Editing a minibinder against a DUF4358 domain-containing protein

The surface this binder covered on its target, a DUF4358 domain-containing protein from Eubacteriales, combined the oily side of an N-terminal helix with several loops bearing aromatic, methionine and acidic side chains. The binder, 65 residues long, laid two helices across it.

Target sequence: MIKKQLIACFMAASLAAASLTGCSGSSSSNETSAQETVADVSLDDVLNDIKEAYGENYVPDSAVDEQMLSDIIGLSPELCESYVAEMPMISTFVETFIGVKAKEGKGEEAEKALNAYRDQLVNDTMQYPMNVAKIQASQVIRHGDYVFFVMLGAPSDEAMEEGDEAALKSAAENNQIAVDIIDGYFK

Starting binder sequence: MTPEERRFELDMRRRFRAMKLNSSYYVKKLEEEGLSDAEFQRFISQLAEIIRNMLDVIRDFLASQ

Predicted starting complex, target first:
Amino acid sequence: MIKKQLIACFMAASLAAASLTGCSGSSSSNETSAQETVADVSLDDVLNDIKEAYGENYVPDSAVDEQMLSDIIGLSPELCESYVAEMPMISTFVETFIGVKAKEGKGEEAEKALNAYRDQLVNDTMQYPMNVAKIQASQVIRHGDYVFFVMLGAPSDEAMEEGDEAALKSAAENNQIAVDIIDGYFK
Amino acid sequence: MTPEERRFELDMRRRFRAMKLNSSYYVKKLEEEGLSDAEFQRFISQLAEIIRNMLDVIRDFLASQ
Repeated sequence: MIKKQLIACFMAASLAAASLTGCSGSSSSNETSAQETVADVSLDDVLNDIKEAYGENYVPDSAVDEQMLSDIIGLSPELCESYVAEMPMISTFVETFIGVKAKEGKGEEAEKALNAYRDQLVNDTMQYPMNVAKIQASQVIRHGDYVFFVMLGAPSDEAMEEGDEAALKSAAENNQIAVDIIDGYFK
Repeated sequence: MTPEERRFELDMRRRFRAMKLNSSYYVKKLEEEGLSDAEFQRFISQLAEIIRNMLDVIRDFLASQ
């Protein structure tokens, strides 16, 4: 019964799926005391805050193991004291979060590796057109020996229809949500 | 609705959106500039991949019931 209904909806819903813009009204968060030092930032806490902020728009669904970190991302696990990384397992989507606590004094090397990965993605001519703005809006962020690669900004459908400049602006605004959360940990 | 059914609905919605956006890009490019043979083959390959992945999601969901 439910399976047949889902299949029928799938065939019938090939047209427009009207989506409500899920605007999180700034429910007054009481994190006014988020003035933490850089001494010890929890990568899991950062990612959990990001997941909460994006909700259903958080697309990564698979943890990146050390083999994938090395082979796909190009970041040696030997540079990392610890890391948290998630990405989709299917090339249709590209949304990715990588957070690294590099070993002491290795932040610059970790940053260089993540910048090289970003450059590879930016120069890849085989990307789905719908992913280009997400990639171009992505950022590598460094705070000492903490380094992040954040590619979580999807442009709105309206911005995609307007053209490349609008799509990039929309993707950058959406990606900034995660960037602001990360930067908040390193005041 | 079960968590599995909600995840399936979300996955399918995302994949339909991907198919729409990707196809609209190539249709617009065809109308404005035309498509090279390589661009057309890329469009067909990308569309086929999206459809194949959707079928995999459907198969996995039905097997989980």

All structures and outcomes here were computed predictions, and none was measured. Each step edited the current lead, the best design so far, and its edits were kept only if the variant ranked higher.

The first step, Met12Leu+Arg17Ile, changed the binder's first helix. Met12 had rested on target Phe10, while Arg17 had formed a salt bridge with target Asp157 and a hydrogen bond to the backbone of Pro155. With these edits, predicted binding came out far weaker than for the starting design. No reliable bound arrangement emerged. Isoleucine cannot make arginine's polar bonds, a plausible cause, though neither edit was tested alone.

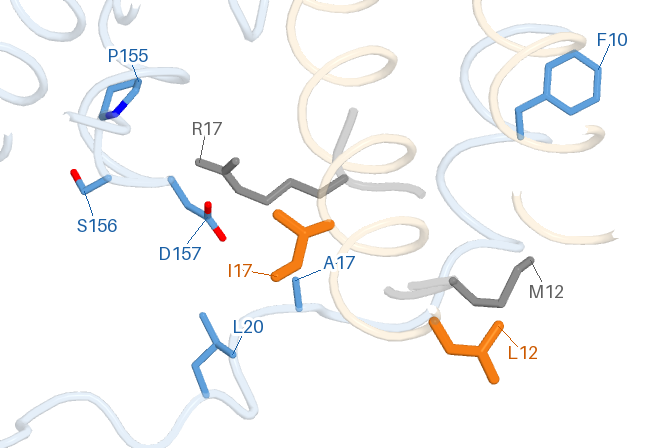
Arg17Ile and Met12Leu, with old side chains in gray, new ones in orange, and target residues including Phe10, Pro155 and Asp157 in blue. The close-ups each come from a single predicted structure, whose polar contacts are dashed; the discussion ignores those that don't recur across predictions.

Phe16Leu+Phe61Tyr altered two binder rings facing the target's N-terminal helix, the first touching Phe10 and Ser14 there, the second Leu6. Against the current lead, the pair was predicted to leave binding about unchanged. The binder shifted and neither new residue held a steady contact, suggesting that the original contacts were dispensable.

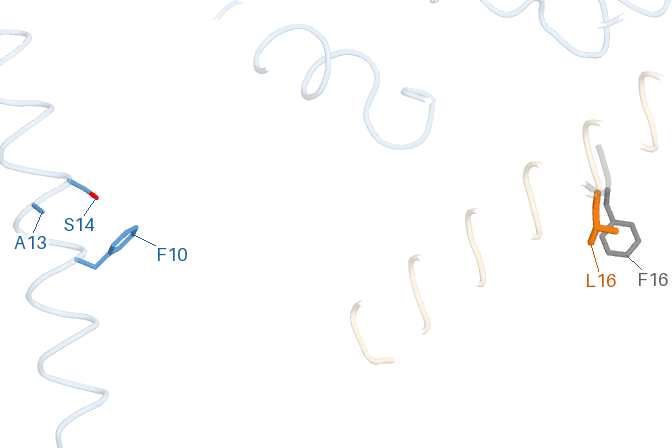
Phe16Leu beside target Phe10, Ala13 and Ser14.

Gln65Lys changed the binder's C-terminal residue, which had no lasting hold on the target. Benchmarked against the current lead, the variant ranked about equally for predicted binding. The lysine found no partner either. The binder moved, and its Phe8, Met12 and Phe16 lost contacts with target Leu6 and Phe10 at no apparent cost.

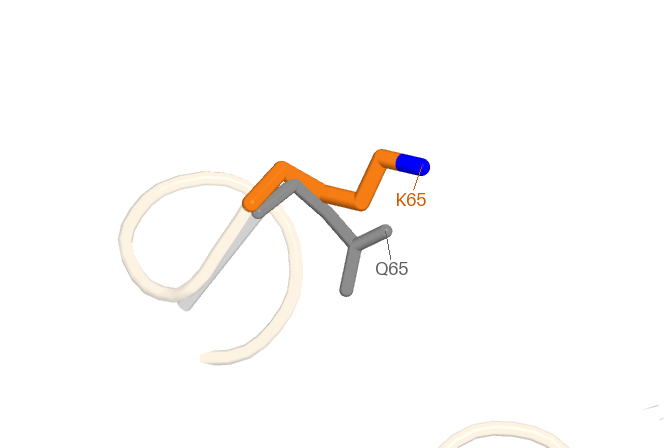
Gln65Lys, with the old binder laid onto the new pose and no target residue near enough to draw.

Tyr25Leu+Arg42Gln edited both helices, where Tyr25 had touched target Pro129 and Arg42 had touched target Met126. With this pair, modelled binding came out stronger, and the variant became the current lead. Leu25 nestled among target Pro129, Met130 and Met160, while Gln42 only grazed the target. The binder repositioned, its Asn22 gaining a hydrogen bond to the backbone of target Met130 and its Arg17 losing the one to Pro155. Leucine probably suited this greasy patch, although the edits share the credit.

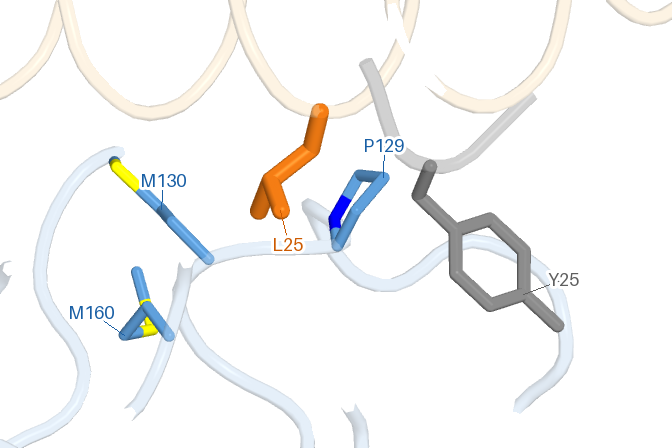
Tyr25Leu with target Pro129, Met130 and Met160.

Next came Lys20Phe+Gln46Met. Lys20 had brushed target Met11 and Ser14, and Gln46, on the second helix, had lain against target Tyr128. Relative to the current lead, the edits were predicted to make a far poorer binder. Phe20 reached target Met11 and Leu15, and Met46 stayed on Tyr128, but binder Asn22 and Ile50 both lost that tyrosine. Disturbed packing around it may have outweighed the gains.

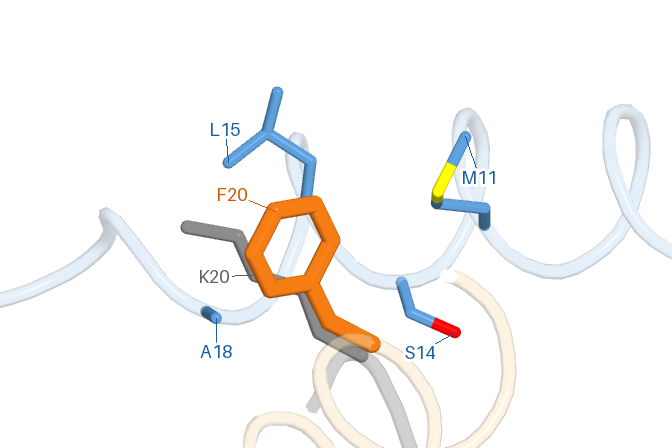
Lys20Phe near target Met11, Ser14 and Leu15.

Val27Ile+Phe40Leu replaced a valine touching target Ile7 and a phenylalanine touching target Lys3, Leu6 and Ile7. Set beside the current lead, the variant ranked about level for computed binding. The binder shifted and neither replacement kept a stable contact, another hint that the beginning of the target's helix contributed little.

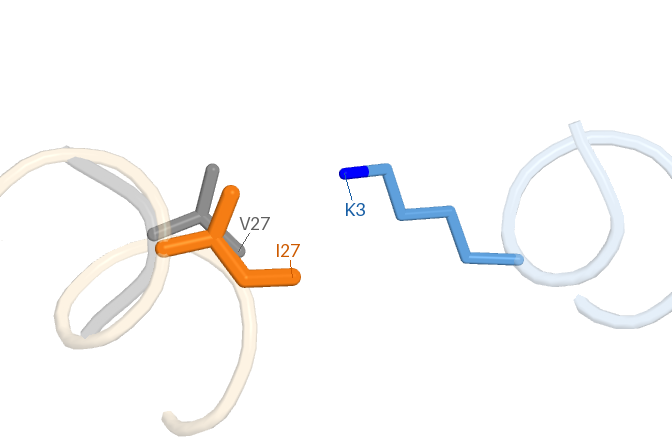
Val27Ile near target Lys3, with the old binder laid onto the new pose.

Gln46Val changed only the glutamine lying against target Tyr128. With this edit, predicted binding came out far weaker than for the current lead, and the binder could not be placed with confidence. Valine is short, branched and less comfortable in a helix. Like the methionine tried earlier, it also lacks an amide, so the site may need both reach and polarity.

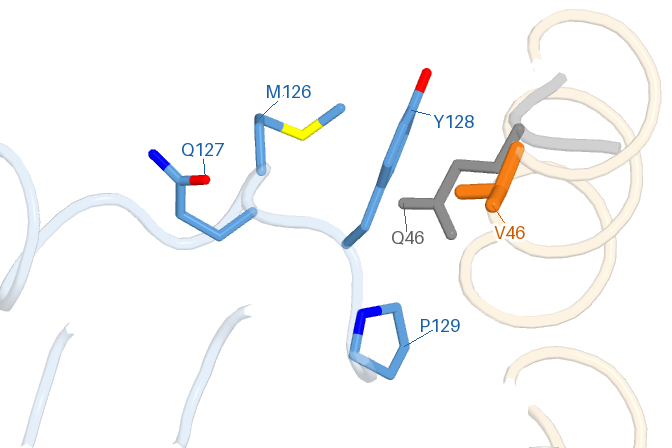
Gln46Val beside target Met126, Gln127, Tyr128 and Pro129.

Tyr26Glu+Asp37Val removed a ring resting on target Pro129 and an acid paired with target Lys3. Against the current lead, this was predicted to leave a much poorer binder. Glu26 scarcely reached the proline, Val37 had no steady partner, and in the shifted complex binder Leu25 lost target Met130. A charged side chain is probably a poor cover for proline's nonpolar ring, though the two effects were not separated.

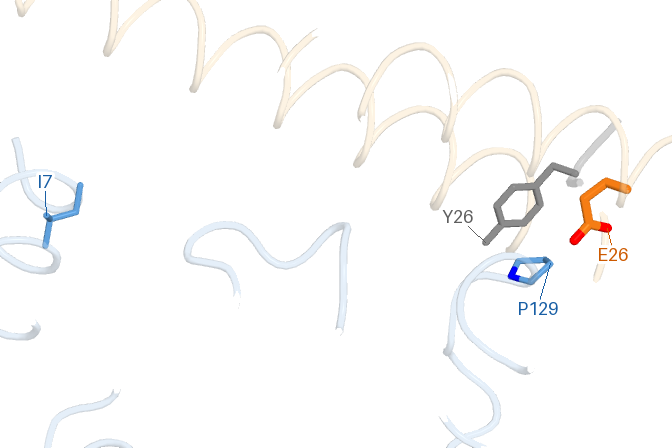
Tyr26Glu with target Ile7 and Pro129.

Leu21Arg+Asn22Tyr changed neighbors on the first helix. Leu21 had touched target Met160, and Asn22 had fitted against target Tyr128 and Met130, hydrogen bonding to the latter's backbone. Compared with the current lead, the variant ranked far lower for predicted binding. There was no trustworthy complex to inspect. Tyrosine may have been too large for asparagine's place, or arginine unwelcome beside methionine.

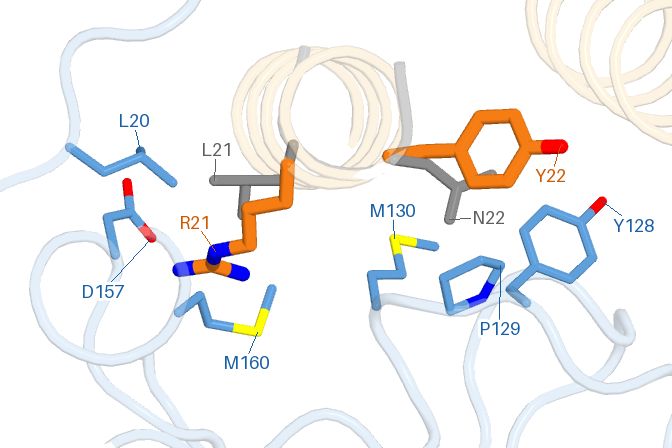
Leu21Arg+Asn22Tyr laid onto the earlier design's pose, near target Tyr128, Met130 and Met160.

In Arg15Trp+Lys28Tyr, the outgoing arginine had leaned on target Phe93 and the lysine had hydrogen bonded to the backbone of target Glu161. With both replaced, computed binding came out far weaker than for the current lead. The prediction settled on no convincing placement, so contacts cannot explain the result, although two bulky rings may have been hard to accommodate.

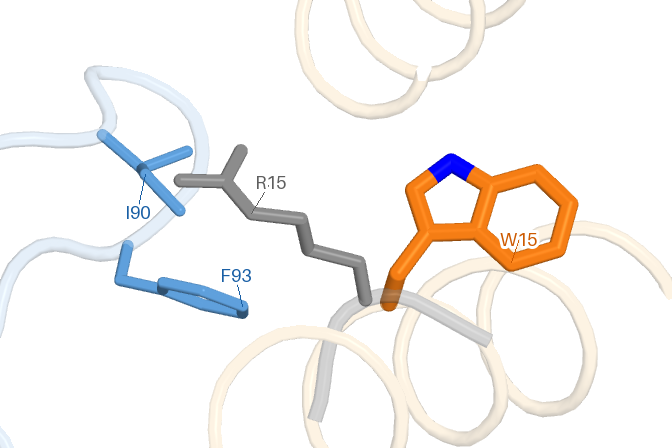
Arg15Trp beside target Ile90 and Phe93.

Arg17Tyr+Asn22Met replaced the arginine that touched target Leu20 and paired with Asp157, along with the asparagine bonded to target Met130. Against the current lead, the edits were predicted to give a poorer binder. Tyr17 hydrogen bonded to Asp157, and Met22 lay on target Pro129. Giving up a salt bridge and a bond to the backbone likely cost more than these contacts returned.

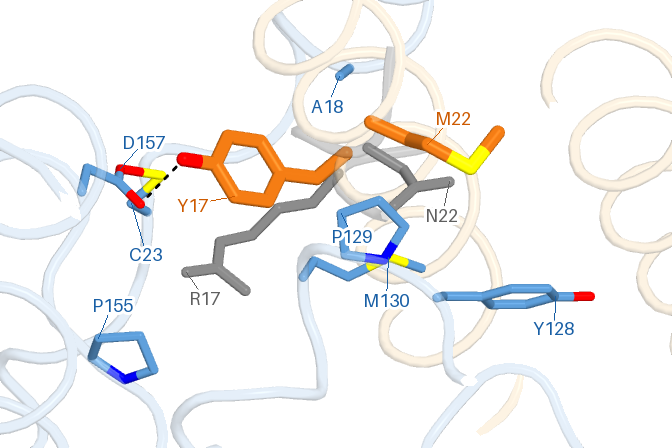
Asn22Met and Arg17Tyr with target Tyr128, Pro129, Met130 and Asp157.

Gln46Val+Leu47Val shortened adjacent second-helix residues that had touched target Tyr128 and Phe10, respectively. Benchmarked against the current lead, the variant ranked far lower for modelled binding, with no dependable bound structure. Gln46Val had done as much alone, so this step said little about Leu47.

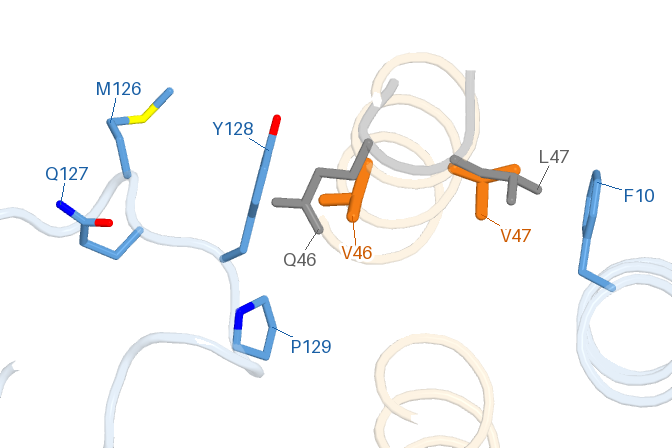
Gln46Val+Leu47Val near target Phe10 and Tyr128.

Ile50Phe enlarged a second-helix residue seated against target Thr92 and Tyr128. With this edit, predicted binding came out weaker than for the current lead. The ring kept both partners and added target Met130, so the contacts alone do not explain the drop. Isoleucine's shape may simply have fitted better.

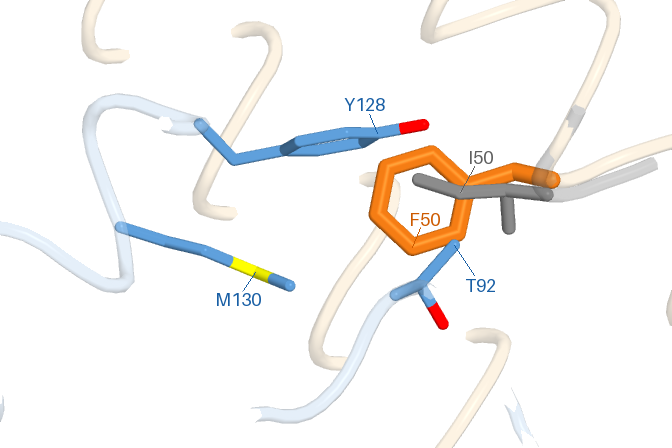
Ile50Phe among target Thr92, Tyr128 and Met130.

Arg7Lys+Tyr26Trp exchanged an arginine with no regular target contact and the tyrosine on target Pro129. Against the current lead, the pair was predicted to make a better binder, and both edits were carried forward. Lys7 remained unengaged while Trp26 kept the proline contact. Elsewhere, binder Gln42 met target Met126 and binder Asn53 hydrogen bonded to target Thr92, though binder Leu21 lost target Met160. A broader ring over proline is a plausible reason, consistent with the glutamate result, but it was not isolated.

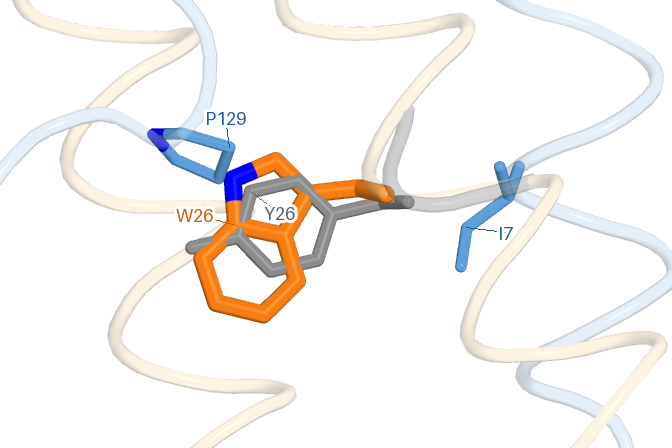
Tyr26Trp with target Ile7 and Pro129.

Arg15Leu returned to the arginine leaning on target Phe93. Compared with the current lead, the variant ranked higher for predicted binding and took its place. Leu15 touched target Ile90, Thr92 and Phe93, and binder Arg14 also reached Phe93. The gain came even though binder Asp11 approached the like charge of target Asp61. This largely nonpolar patch seemed to suit a medium-sized hydrophobic side chain, whereas the earlier tryptophan may have been too big.

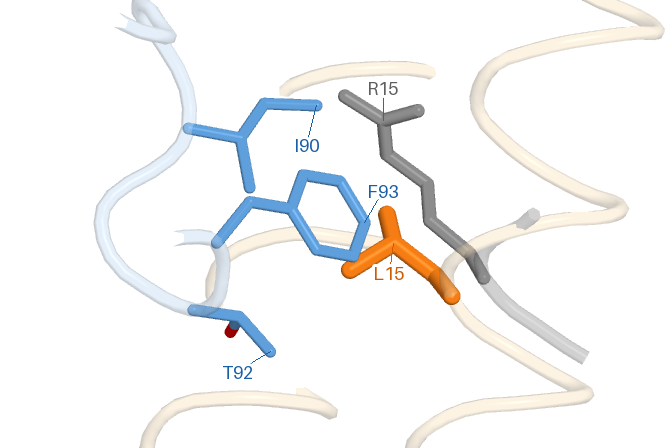
Arg15Leu beside target Ile90, Thr92 and Phe93.

Asp37Ala removed the second-helix acid that formed a salt bridge with target Lys3. With this edit, computed binding came out about equal to that of the current lead, which stayed in place. Alanine made no steady contact, and the binder shifted, shedding contacts with target Lys4, Ile7 and Met11. The salt bridge apparently added little, which points toward Tyr26Glu as the costlier half of Tyr26Glu+Asp37Val.

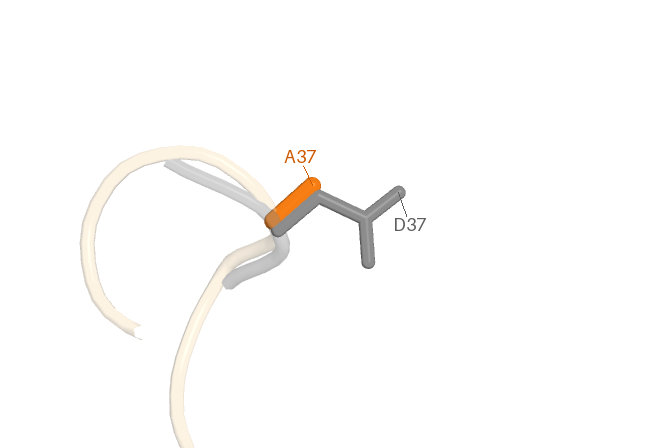
Asp37Ala, with the old binder laid onto the new pose and no target residue close enough to show.

The best design of the series carried Arg7Lys+Arg15Leu+Tyr25Leu+Tyr26Trp+Arg42Gln. It ranked far above the start for predicted binding, and its interface was modelled with confidence.

Final binder sequence: MTPEERKFELDMRRLFRAMKLNSSLWVKKLEEEGLSDAEFQQFISQLAEIIRNMLDVIRDFLASQ

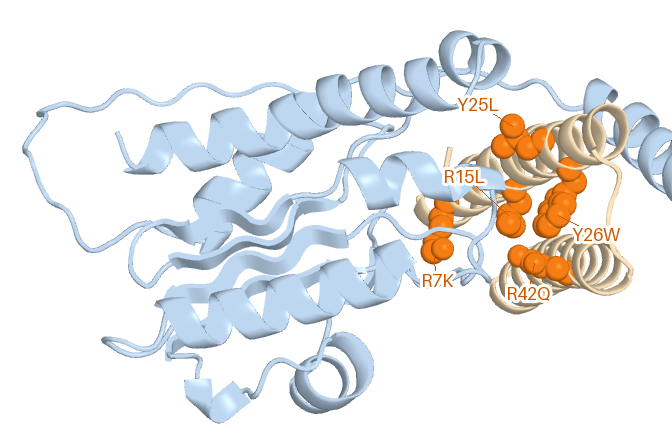
The whole final complex, with the target in pale blue, the binder in pale orange and side chains that differ from the start as orange spheres.

The predictions favored a binder fitted closely to the target's loops. The clearest preferences, each from a single edit, were leucine at binder position 15 against target Ile90, Thr92 and Phe93, and, around target Tyr128, glutamine over valine at 46 and isoleucine over phenylalanine at 50. Paired edits more tentatively supported leucine at binder position 25 among the target's methionines, a large aromatic at 26 on target Pro129, asparagine at 22 bonding to the backbone of target Met130, and arginine at 17 opposite target Asp157.

Contacts with the beginning of the target's N-terminal helix could be lost with little predicted effect. What the predictions argued against was giving up the polar side chains at binder positions 17, 22 and 46, placing a charge against target Pro129, or adding bulk around target Tyr128, even when it brought extra contacts.